Redesigning a nanobody against a Hymenobacter SnoaL-like protein

The target, a SnoaL-like domain-containing protein from Hymenobacter: MNTPTALLAPVSPPSSDPLAQTARRVFQHLLLGFQTADLAAVLACFTEDATIEYPYAPQIGSATRLDGKPAIGQYLQHALQGMPTLIFSQLHFAHDVAQGIHWAEVHCEAPVPGTDRTYRQDYVMRFELRGEQIRHHREYWNQLAAREAFGGPEEARQLFTPTAPTL

The starting binder, a 119-residue nanobody: QVQLQESGGGLVQAGGSLRLSCAASGSISRIYFAGWYRQAPGKLRELVAAILSSDRIFYADSVKGRFTISRDNAKNTVYLQMNSLKAEDTAVYYCNAAIQEGKKGERYWGQGTQVTVSS

The predicted pose of the binder on its target:
Amino acid sequence: MNTPTALLAPVSPPSSDPLAQTARRVFQHLLLGFQTADLAAVLACFTEDATIEYPYAPQIGSATRLDGKPAIGQYLQHALQGMPTLIFSQLHFAHDVAQGIHWAEVHCEAPVPGTDRTYRQDYVMRFELRGEQIRHHREYWNQLAAREAFGGPEEARQLFTPTAPTL
Amino acid sequence: QVQLQESGGGLVQAGGSLRLSCAASGSISRIYFAGWYRQAPGKLRELVAAILSSDRIFYADSVKGRFTISRDNAKNTVYLQMNSLKAEDTAVYYCNAAIQEGKKGERYWGQGTQVTVSS
């Protein structure tokens, strides 16, 4: 029997470590959940007391931390309504199995609702498991890519122009 | 509400062709994502092909060169032309679209259409 073709195959070499193998499988199911817009499948990847952090979100005043699966569910339900599909590629893993810390890099493309633009992002994610679920997830993403896709190129340029906008 | 209706599935011999259609009806302002997914028994649902924008199309590696996705905006219909079919293509095929209804965008699934490729 062949391995499931629905899971995004990493470009990283296989690991013989059982903890790394588990981390890879859990993360691949998370990506599939997002790719199929299946909120229940996404939430099943997290423990009930899981946390998510977004360290770069504070630059725009957004929430930087979600505590518990109910808060994660509410946030992701809203996000998935606004971003119907995330298409992932170029999945790379790095593992510190002694500390139980796993890293992933993954490219993402998604149509931007109401436009003909495509959001393009390269994520770096750090996660820790309990059993076969994510206990702690930390996600880094490029805010300029998000602003360019959802606010347009002019809004992105204005953020980085030394002459701040005059209102 | 928006409804998606798939058609075109069936039984076909290996090497044959099928054309799937997915027609969207209801209060449709814009379709800004359309895709075909498939799910074989005992396997996970996978994305096969998608139209992400007017000039961005995705194909899974397993179908590149054999399958072609297209759409007819006047009919709110998306098509999947499947050529050189293999036994491994046997699955239920699901249409999925992200559709703007007035001021809201929602994601919809069809009920699925069976494709069976015999050798």

The site on the target combined strand residues, including Ile87, Glu109, Ala110 and Pro111, with loop residues such as Pro84, Thr85, Pro113 and Asp116 and helical residues such as Gln35, Thr36 and Gln81. It thus offered nonpolar patches, acidic side chains and backbone groups for hydrogen bonding.

All complexes here were modeled, and the binding outcomes were predicted from them rather than measured. Numbering is sequential along each chain, not by an antibody scheme, and residues are the binder's unless assigned to the target. CDR1, CDR2 and CDR3 are the nanobody's variable loops. Each round was compared with the working design, the best sequence up to that point.

1. Y32W/R107K enlarged an aromatic ring in CDR1 and exchanged one positive side chain for another in CDR3. The starting design had no reliable placement on the target, so the old residues' contacts were unknown. The pair was predicted to bind worse and was dropped. The variant could not be placed either, leaving no structural explanation.

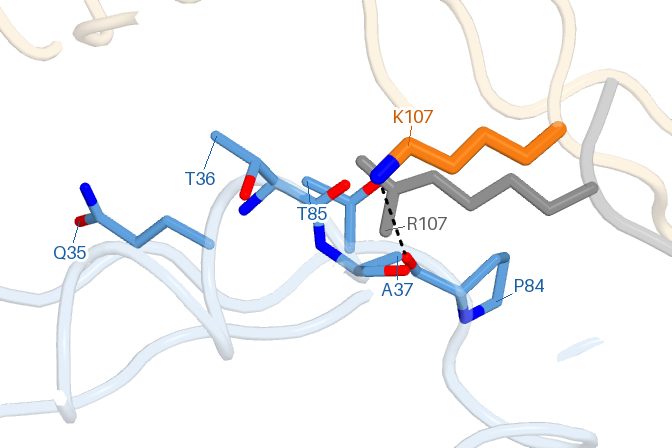
R107K is shown near target Gln35, Thr36, Ala37 and Pro84, with the old side chain gray, the new one orange and the target's residues blue. Dashes in these pictures mark polar contacts in a single prediction; the discussion ignores those that don't recur across predictions.

2. Y32E/F33Y/S54P put an acid and an extra hydroxyl into CDR1 and a proline into CDR2, again at positions with no known partners. The combination was computed to be unfavorable. Proline restricts the backbone and glutamate is costly to bury, but with the binding geometry still uncertain, no single replacement could be blamed.

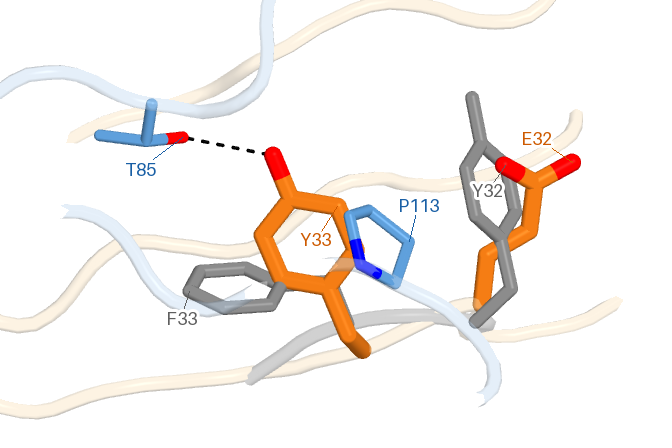
Y32E and F33Y are shown near target Thr85 and Pro113, with the old binder laid onto the new pose.

3. R30E/R107N reversed a positive charge in CDR1 and removed another in CDR3, neither with assignable contacts. This variant was predicted to bind worse, so the starting sequence remained the working design. No dependable complex emerged to show why.

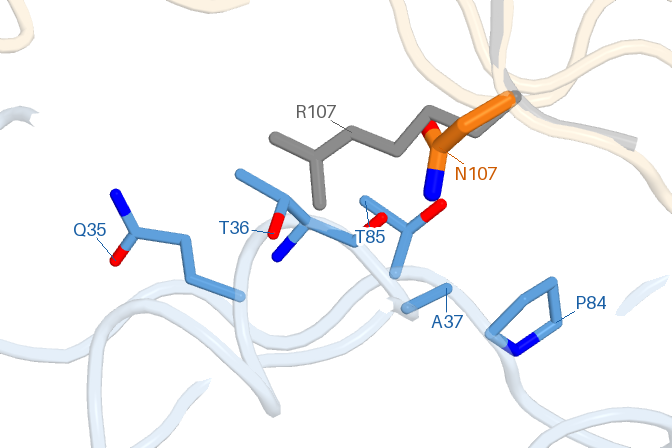
R107N is shown near target Gln35, Thr36 and Pro84, with the old binder superimposed on the new pose.

4. G105N gave an amide side chain to a CDR3 glycine whose position relative to the target was unknown. The replacement was computed to be favorable and was carried forward. The binder now had a credible pose, with Asn105 resting against target Pro113. That contact may have helped, as may the reduced flexibility of a loop with one less glycine.

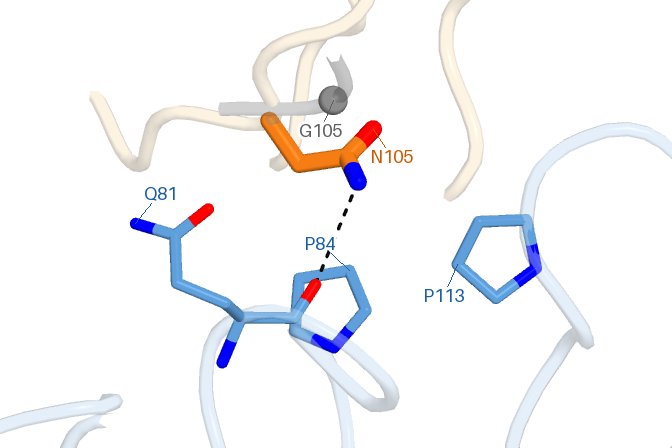
G105N is shown with target Gln81, Pro84 and Pro113.

5. R30K/R56P/F58S altered CDR1 and CDR2. Arg30 had formed a salt bridge with target Asp116 and a hydrogen bond to the backbone of target Thr115. Arg56 had paired with target Glu109, while Phe58 lay against target Ile87 and Glu109. Predicted binding was far worse, and the binder lost its defined placement. Giving up a salt bridge and an aromatic contact together was a plausible cause, though the effects could not be separated.

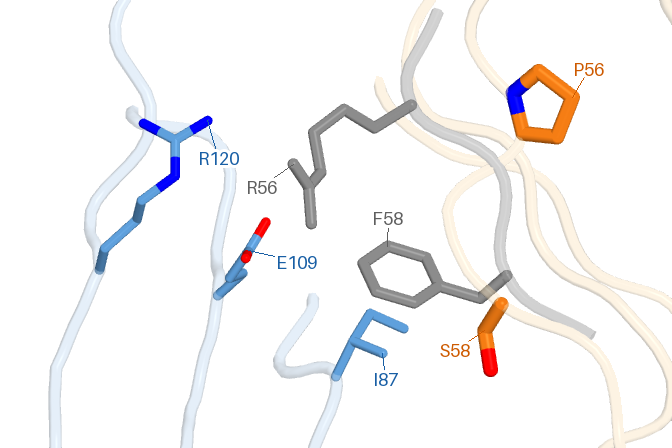
F58S and R56P are shown near target Ile87, Glu109 and Arg120, with the variant laid onto the earlier design's pose.

6. Y32V/F58N exchanged two rings for smaller side chains. Tyr32 had touched target Pro111 and Pro113 and hydrogen-bonded to the backbone of target Gly114; Phe58 had covered target Ile87 and Glu109. The pair was computed to be strongly unfavorable, and no trustworthy pose remained. Aromatic faces fit well against proline rings and aliphatic side chains, so lost packing at either position may have mattered.

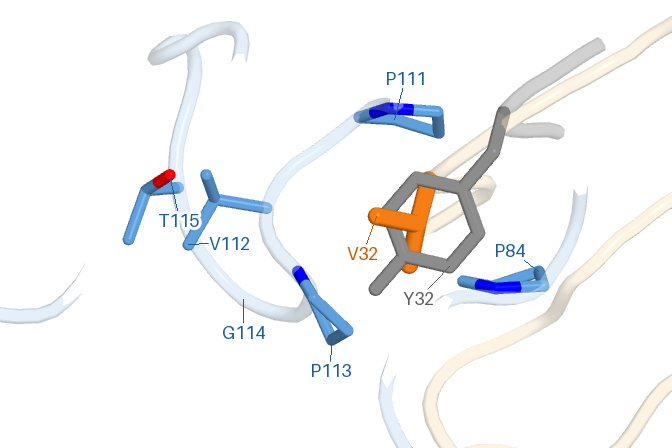
Y32V is shown beside target Pro84 and the target stretch from Pro111 to Thr115.

7. R56E reversed the charge of the CDR2 arginine that had lain against target Glu109 in a salt bridge. On its own, this replacement was predicted to bind far worse. The new contacts could not be determined, but in the earlier pose one carboxylate would have faced another, which suggested that attraction had turned into repulsion.

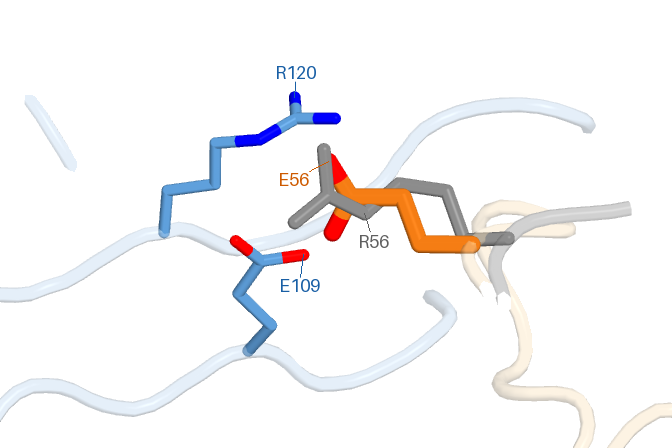
R56E is shown with target Glu109 and Arg120, with the variant placed on the earlier design's pose.

8. F58L put a smaller nonpolar side chain in place of the ring touching target Ile87 and Glu109. Predicted binding was about the same, and the working design kept phenylalanine. Leu58 still reached target Ile87, though not Glu109, and framework Leu47 joined it there. Nonpolar contact apparently sufficed here without an aromatic ring.

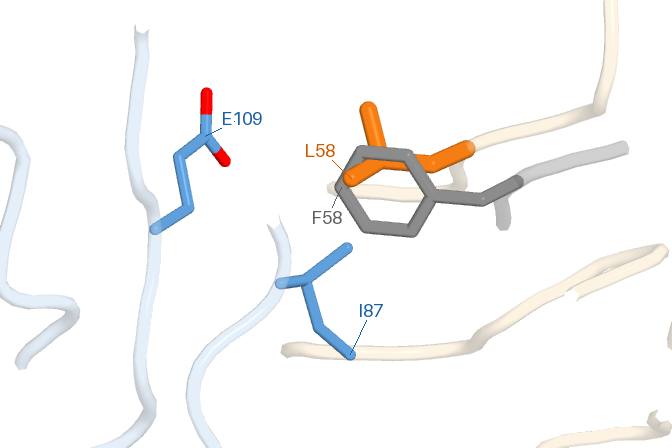
F58L is shown beside target Ile87 and Glu109.

9. L52F/S54G enlarged one CDR2 residue and trimmed another. Leu52 had only grazed target Ile87 and Pro111, and Ser54 had scarcely reached target Thr118. The pair was predicted to bind far better and became the working design. Phe52 lay across target Ile87, Glu109, Ala110, Pro111 and Thr118, while Gly54 just brushed target Asp116. The binder shifted, taking Phe33 from target Ile87 to Pro111 and bringing framework Leu44 and Glu46 against target Ala6. The larger ring probably filled space that leucine had left open, although glycine may have contributed.

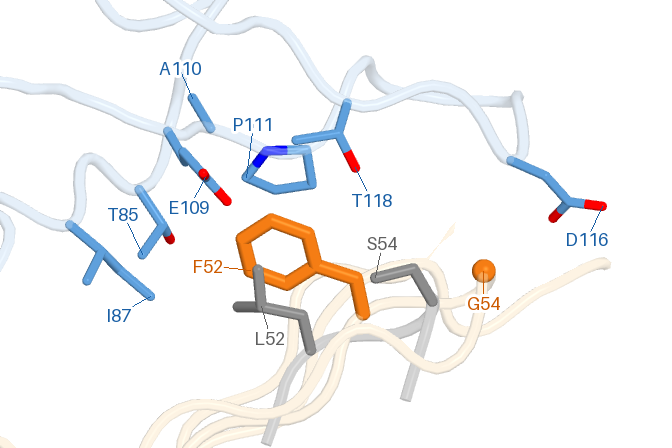
L52F and S54G are shown with target Ile87, Glu109, Ala110, Pro111, Asp116 and Thr118.

10. R107K changed the CDR3 arginine that now touched target Ala37 and Pro84 and hydrogen-bonded to that proline's backbone. The replacement was computed to be unfavorable. Lysine kept the contacts with target Pro84 and bonded to the backbone of target Gln35, but left target Ala37, and framework contacts with target Thr3 and Ala6 disappeared. Positive charge alone seemed insufficient; arginine's broad, flat end group may have fitted better.

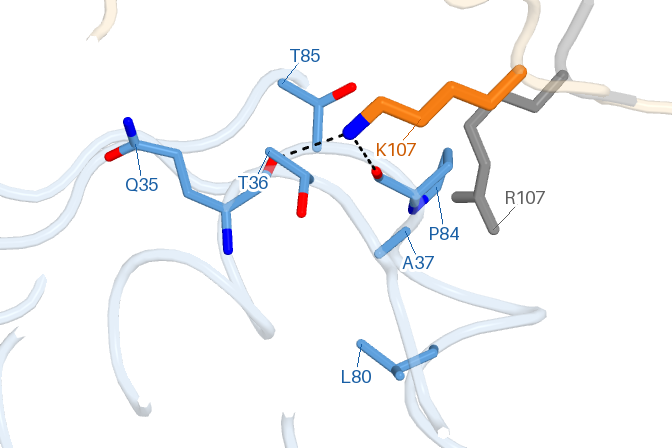
R107K is shown among target Gln35, Ala37, Leu80 and Pro84.

11. S53G/G54S swapped the order of serine and glycine in CDR2. Ser53 had hydrogen-bonded to target Asp116 and the backbone of target Thr115, while Gly54 made only glancing contact with target Asp116. The swap was predicted to bind better and was kept. Gly53 hardly met the target, but Ser54 formed a backbone-to-backbone hydrogen bond with target Asp116. Moving the glycine perhaps let the loop align its main chain with the target's. Since Ser54 was the original residue, glycine was also evidently dispensable at that position.

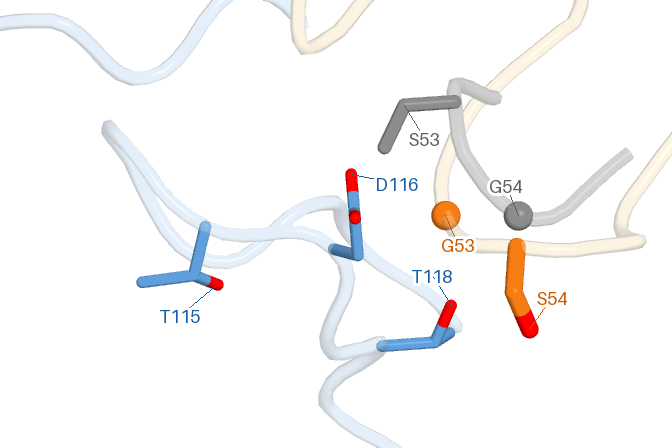
S53G and G54S are shown with target Thr115, Asp116 and Thr118.

12. I57T/F58I changed adjacent CDR2 residues: Ile57 had no lasting target contact, and Phe58 leaned on target Ile87. The result was computed to be strongly unfavorable. Ile58 reached target Leu7 and Ile87, but the binder moved, so that Arg30 lost its contacts with target Gly114 and Thr115, and Tyr32 its hydrogen bond to the backbone of target Gly82. Those CDR1 losses may have outweighed the local gain.

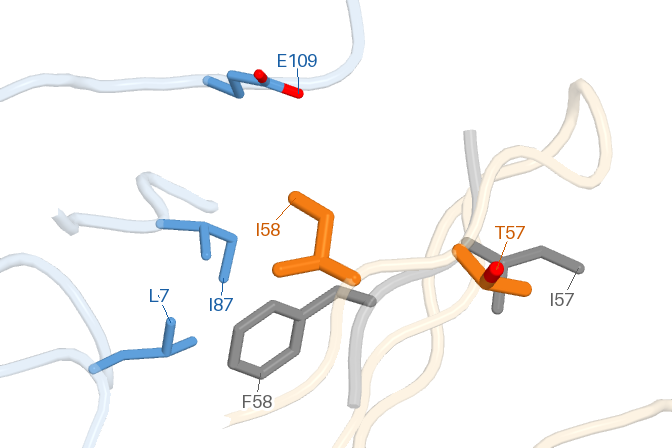
F58I and I57T are shown near target Leu7, Ile87 and Glu109.

13. I57T alone put a small polar side chain at a position with no persistent target partner. Predicted binding was essentially unchanged, and Ile57 stayed. Threonine found no steady partner either, though nearby CDR2 contacts rearranged. This replacement by itself therefore did not account for round 12, which presumably reflected Ile58 in that setting or the two acting together.

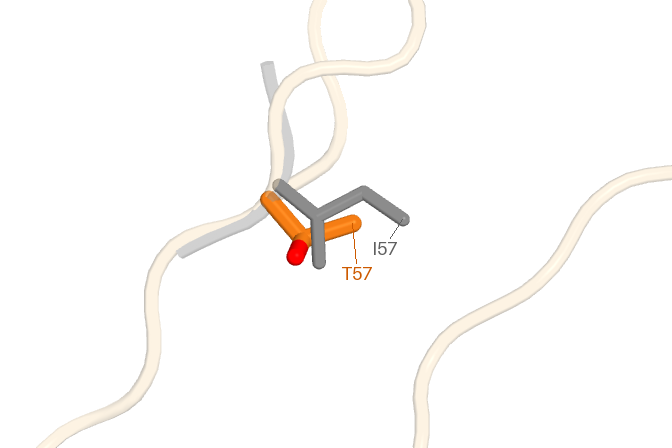
I57T is shown with no target residue close enough to be drawn.

14. F33Y added a hydroxyl to the CDR1 ring that sat against target Pro84, Thr85 and Pro111. The variant was predicted to bind far worse. Tyr33 touched target Thr85, Ile87 and Pro111 but no longer Pro84, and neighboring Tyr32 lost contacts with target Gly82 and Gly114. A hydroxyl needs both room and a hydrogen-bond partner, and this largely nonpolar spot probably accommodated it poorly.

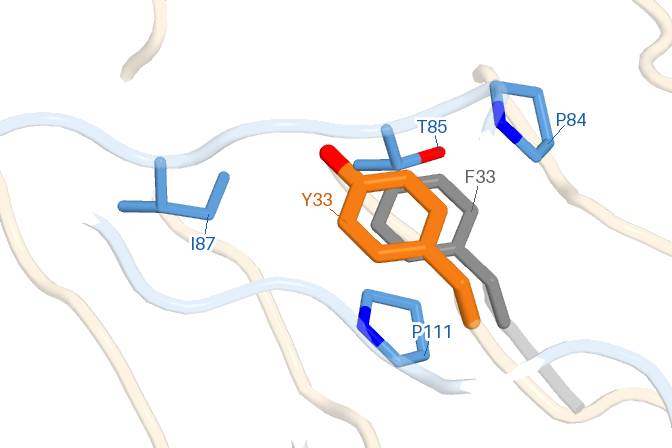
F33Y is shown among target Pro84, Thr85, Ile87 and Pro111.

15. F58I/K103G/E106V replaced the ring on target Ile87 and two charged CDR3 residues that had no steady target contacts. The combination was computed to be favorable and became the working design. Ile58 stayed on target Ile87, while Gly103 and Val106 made no lasting contact. In a shifted pose, Tyr32 gained target Pro84, Pro111 and a hydrogen bond to the Thr85 backbone, while Arg30 lost contacts including its salt bridge with target Asp116. The CDR3 changes may have acted through loop shape. Given round 12, the effect of Ile58 seemed to depend on the accompanying replacements.

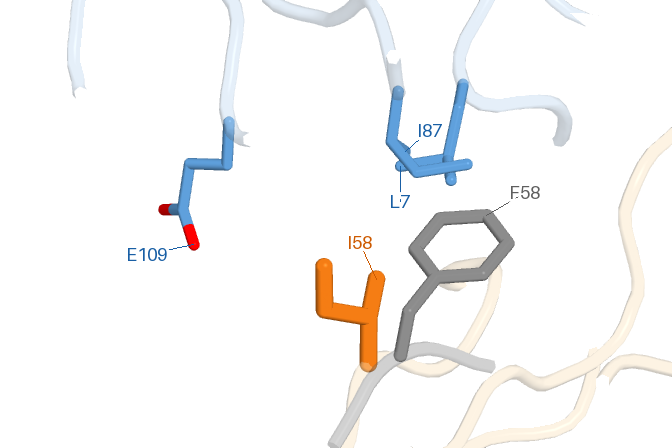
F58I is shown with target Leu7, Ile87 and Glu109.

16. F52L restored the original leucine where phenylalanine had covered target Ile87, Ala110 and Pro111. Binding was predicted to be far worse, so Phe52 remained. Leucine reached only target Pro111, and Phe33, Glu46 and Ser54 also lost contacts. This isolated reversal supported the idea that the ring's bulk had driven much of the gain in round 9.

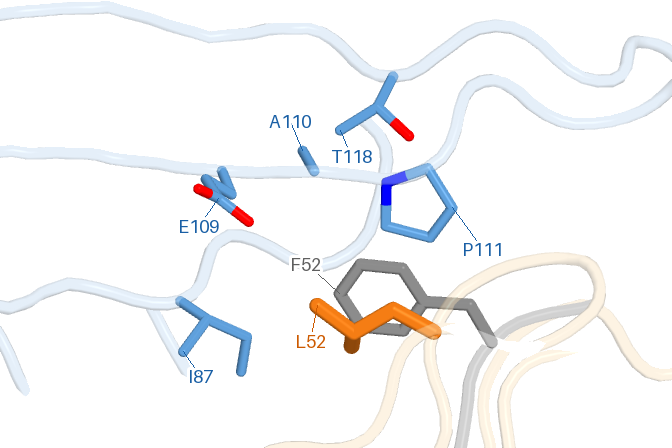
F52L is shown against target Ile87, Glu109, Ala110, Pro111 and Thr118.

17. F33Y/K104F added a hydroxyl to the ring now contacting target Thr85, Ile87 and Pro111, and replaced the CDR3 lysine lying against target Gln81. The pair was computed to be strongly unfavorable, and the binder could no longer be placed reliably. Round 14 made Tyr33 a likely contributor, but the effect of Phe104 remained unknown.

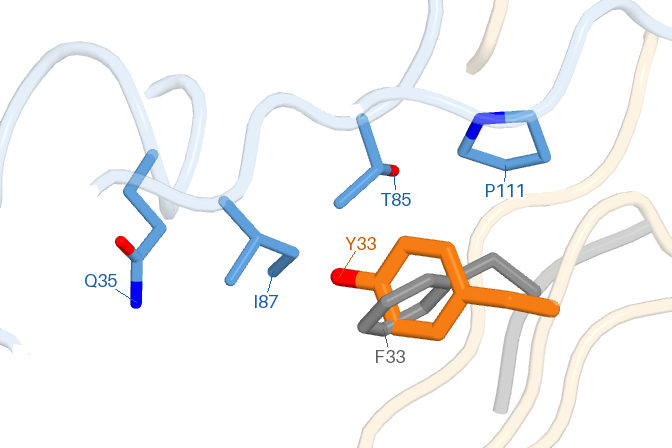
F33Y is shown near target Gln35, Thr85, Ile87 and Pro111, with the variant overlaid on the earlier design's pose.

18. S54L/K104R changed the serine touching target Asp116 and the lysine touching target Gln81. This variant was predicted to bind far worse and was set aside. Leu54 still met target Asp116, but Arg104 had no stable partner, and Tyr32 lost its contacts with target Pro84 and Thr85. A bulky nonpolar group beside a carboxylate, the lost CDR3 contact, or both could have been responsible.

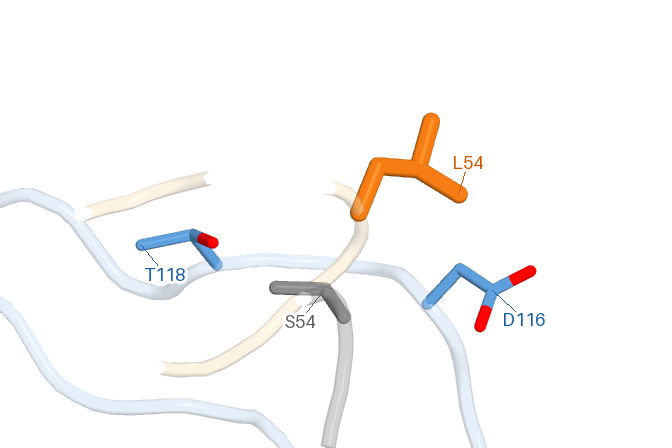
S54L is shown beside target Asp116 and Thr118.

The best design overall came from round 15. It carried L52F/S53G/F58I/K103G/G105N/E106V, had a confidently modeled interface and was predicted to bind far better than the start.

Its sequence: QVQLQESGGGLVQAGGSLRLSCAASGSISRIYFAGWYRQAPGKLRELVAAIFGSDRIIYADSVKGRFTISRDNAKNTVYLQMNSLKAEDTAVYYCNAAIQEGGKNVRYWGQGTQVTVSS

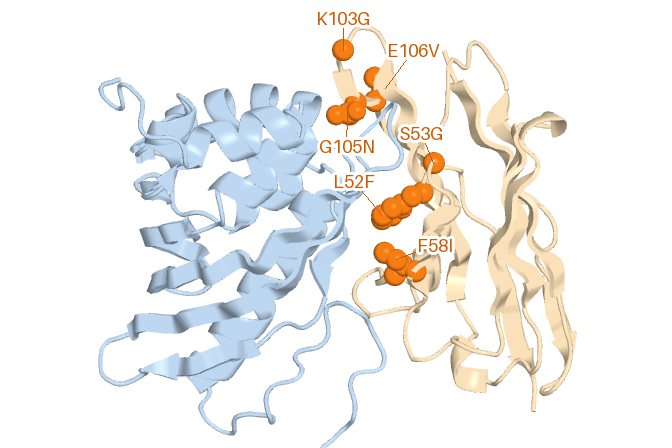
The whole final complex is shown with the target pale blue, the binder pale orange and the side chains that differ from the start as orange spheres.

Against this target, the predictions favored a nonpolar center over target Ile87, Ala110 and Pro111, supplied chiefly by phenylalanines at binder positions 52 and 33. Tyr32 extended it across the target's prolines and hydrogen-bonded to the backbone of target Thr85. Position 58 accepted phenylalanine, leucine or, in one setting, isoleucine against target Ile87.

Around that center, they favored Arg56 opposite target Glu109, a small Gly53 and Ser54 beside target Asp116, and Asn105 and Arg107, which in the final model hydrogen-bonded to the target backbone from Leu80 to Met83. Framework Tyr37, Leu44, Leu47 and Trp109 widened the interface, though their importance went untested. The predictions argued against shrinking Phe52 to leucine, adding a hydroxyl to Phe33, making position 56 acidic, or treating lysine as a stand-in for Arg107.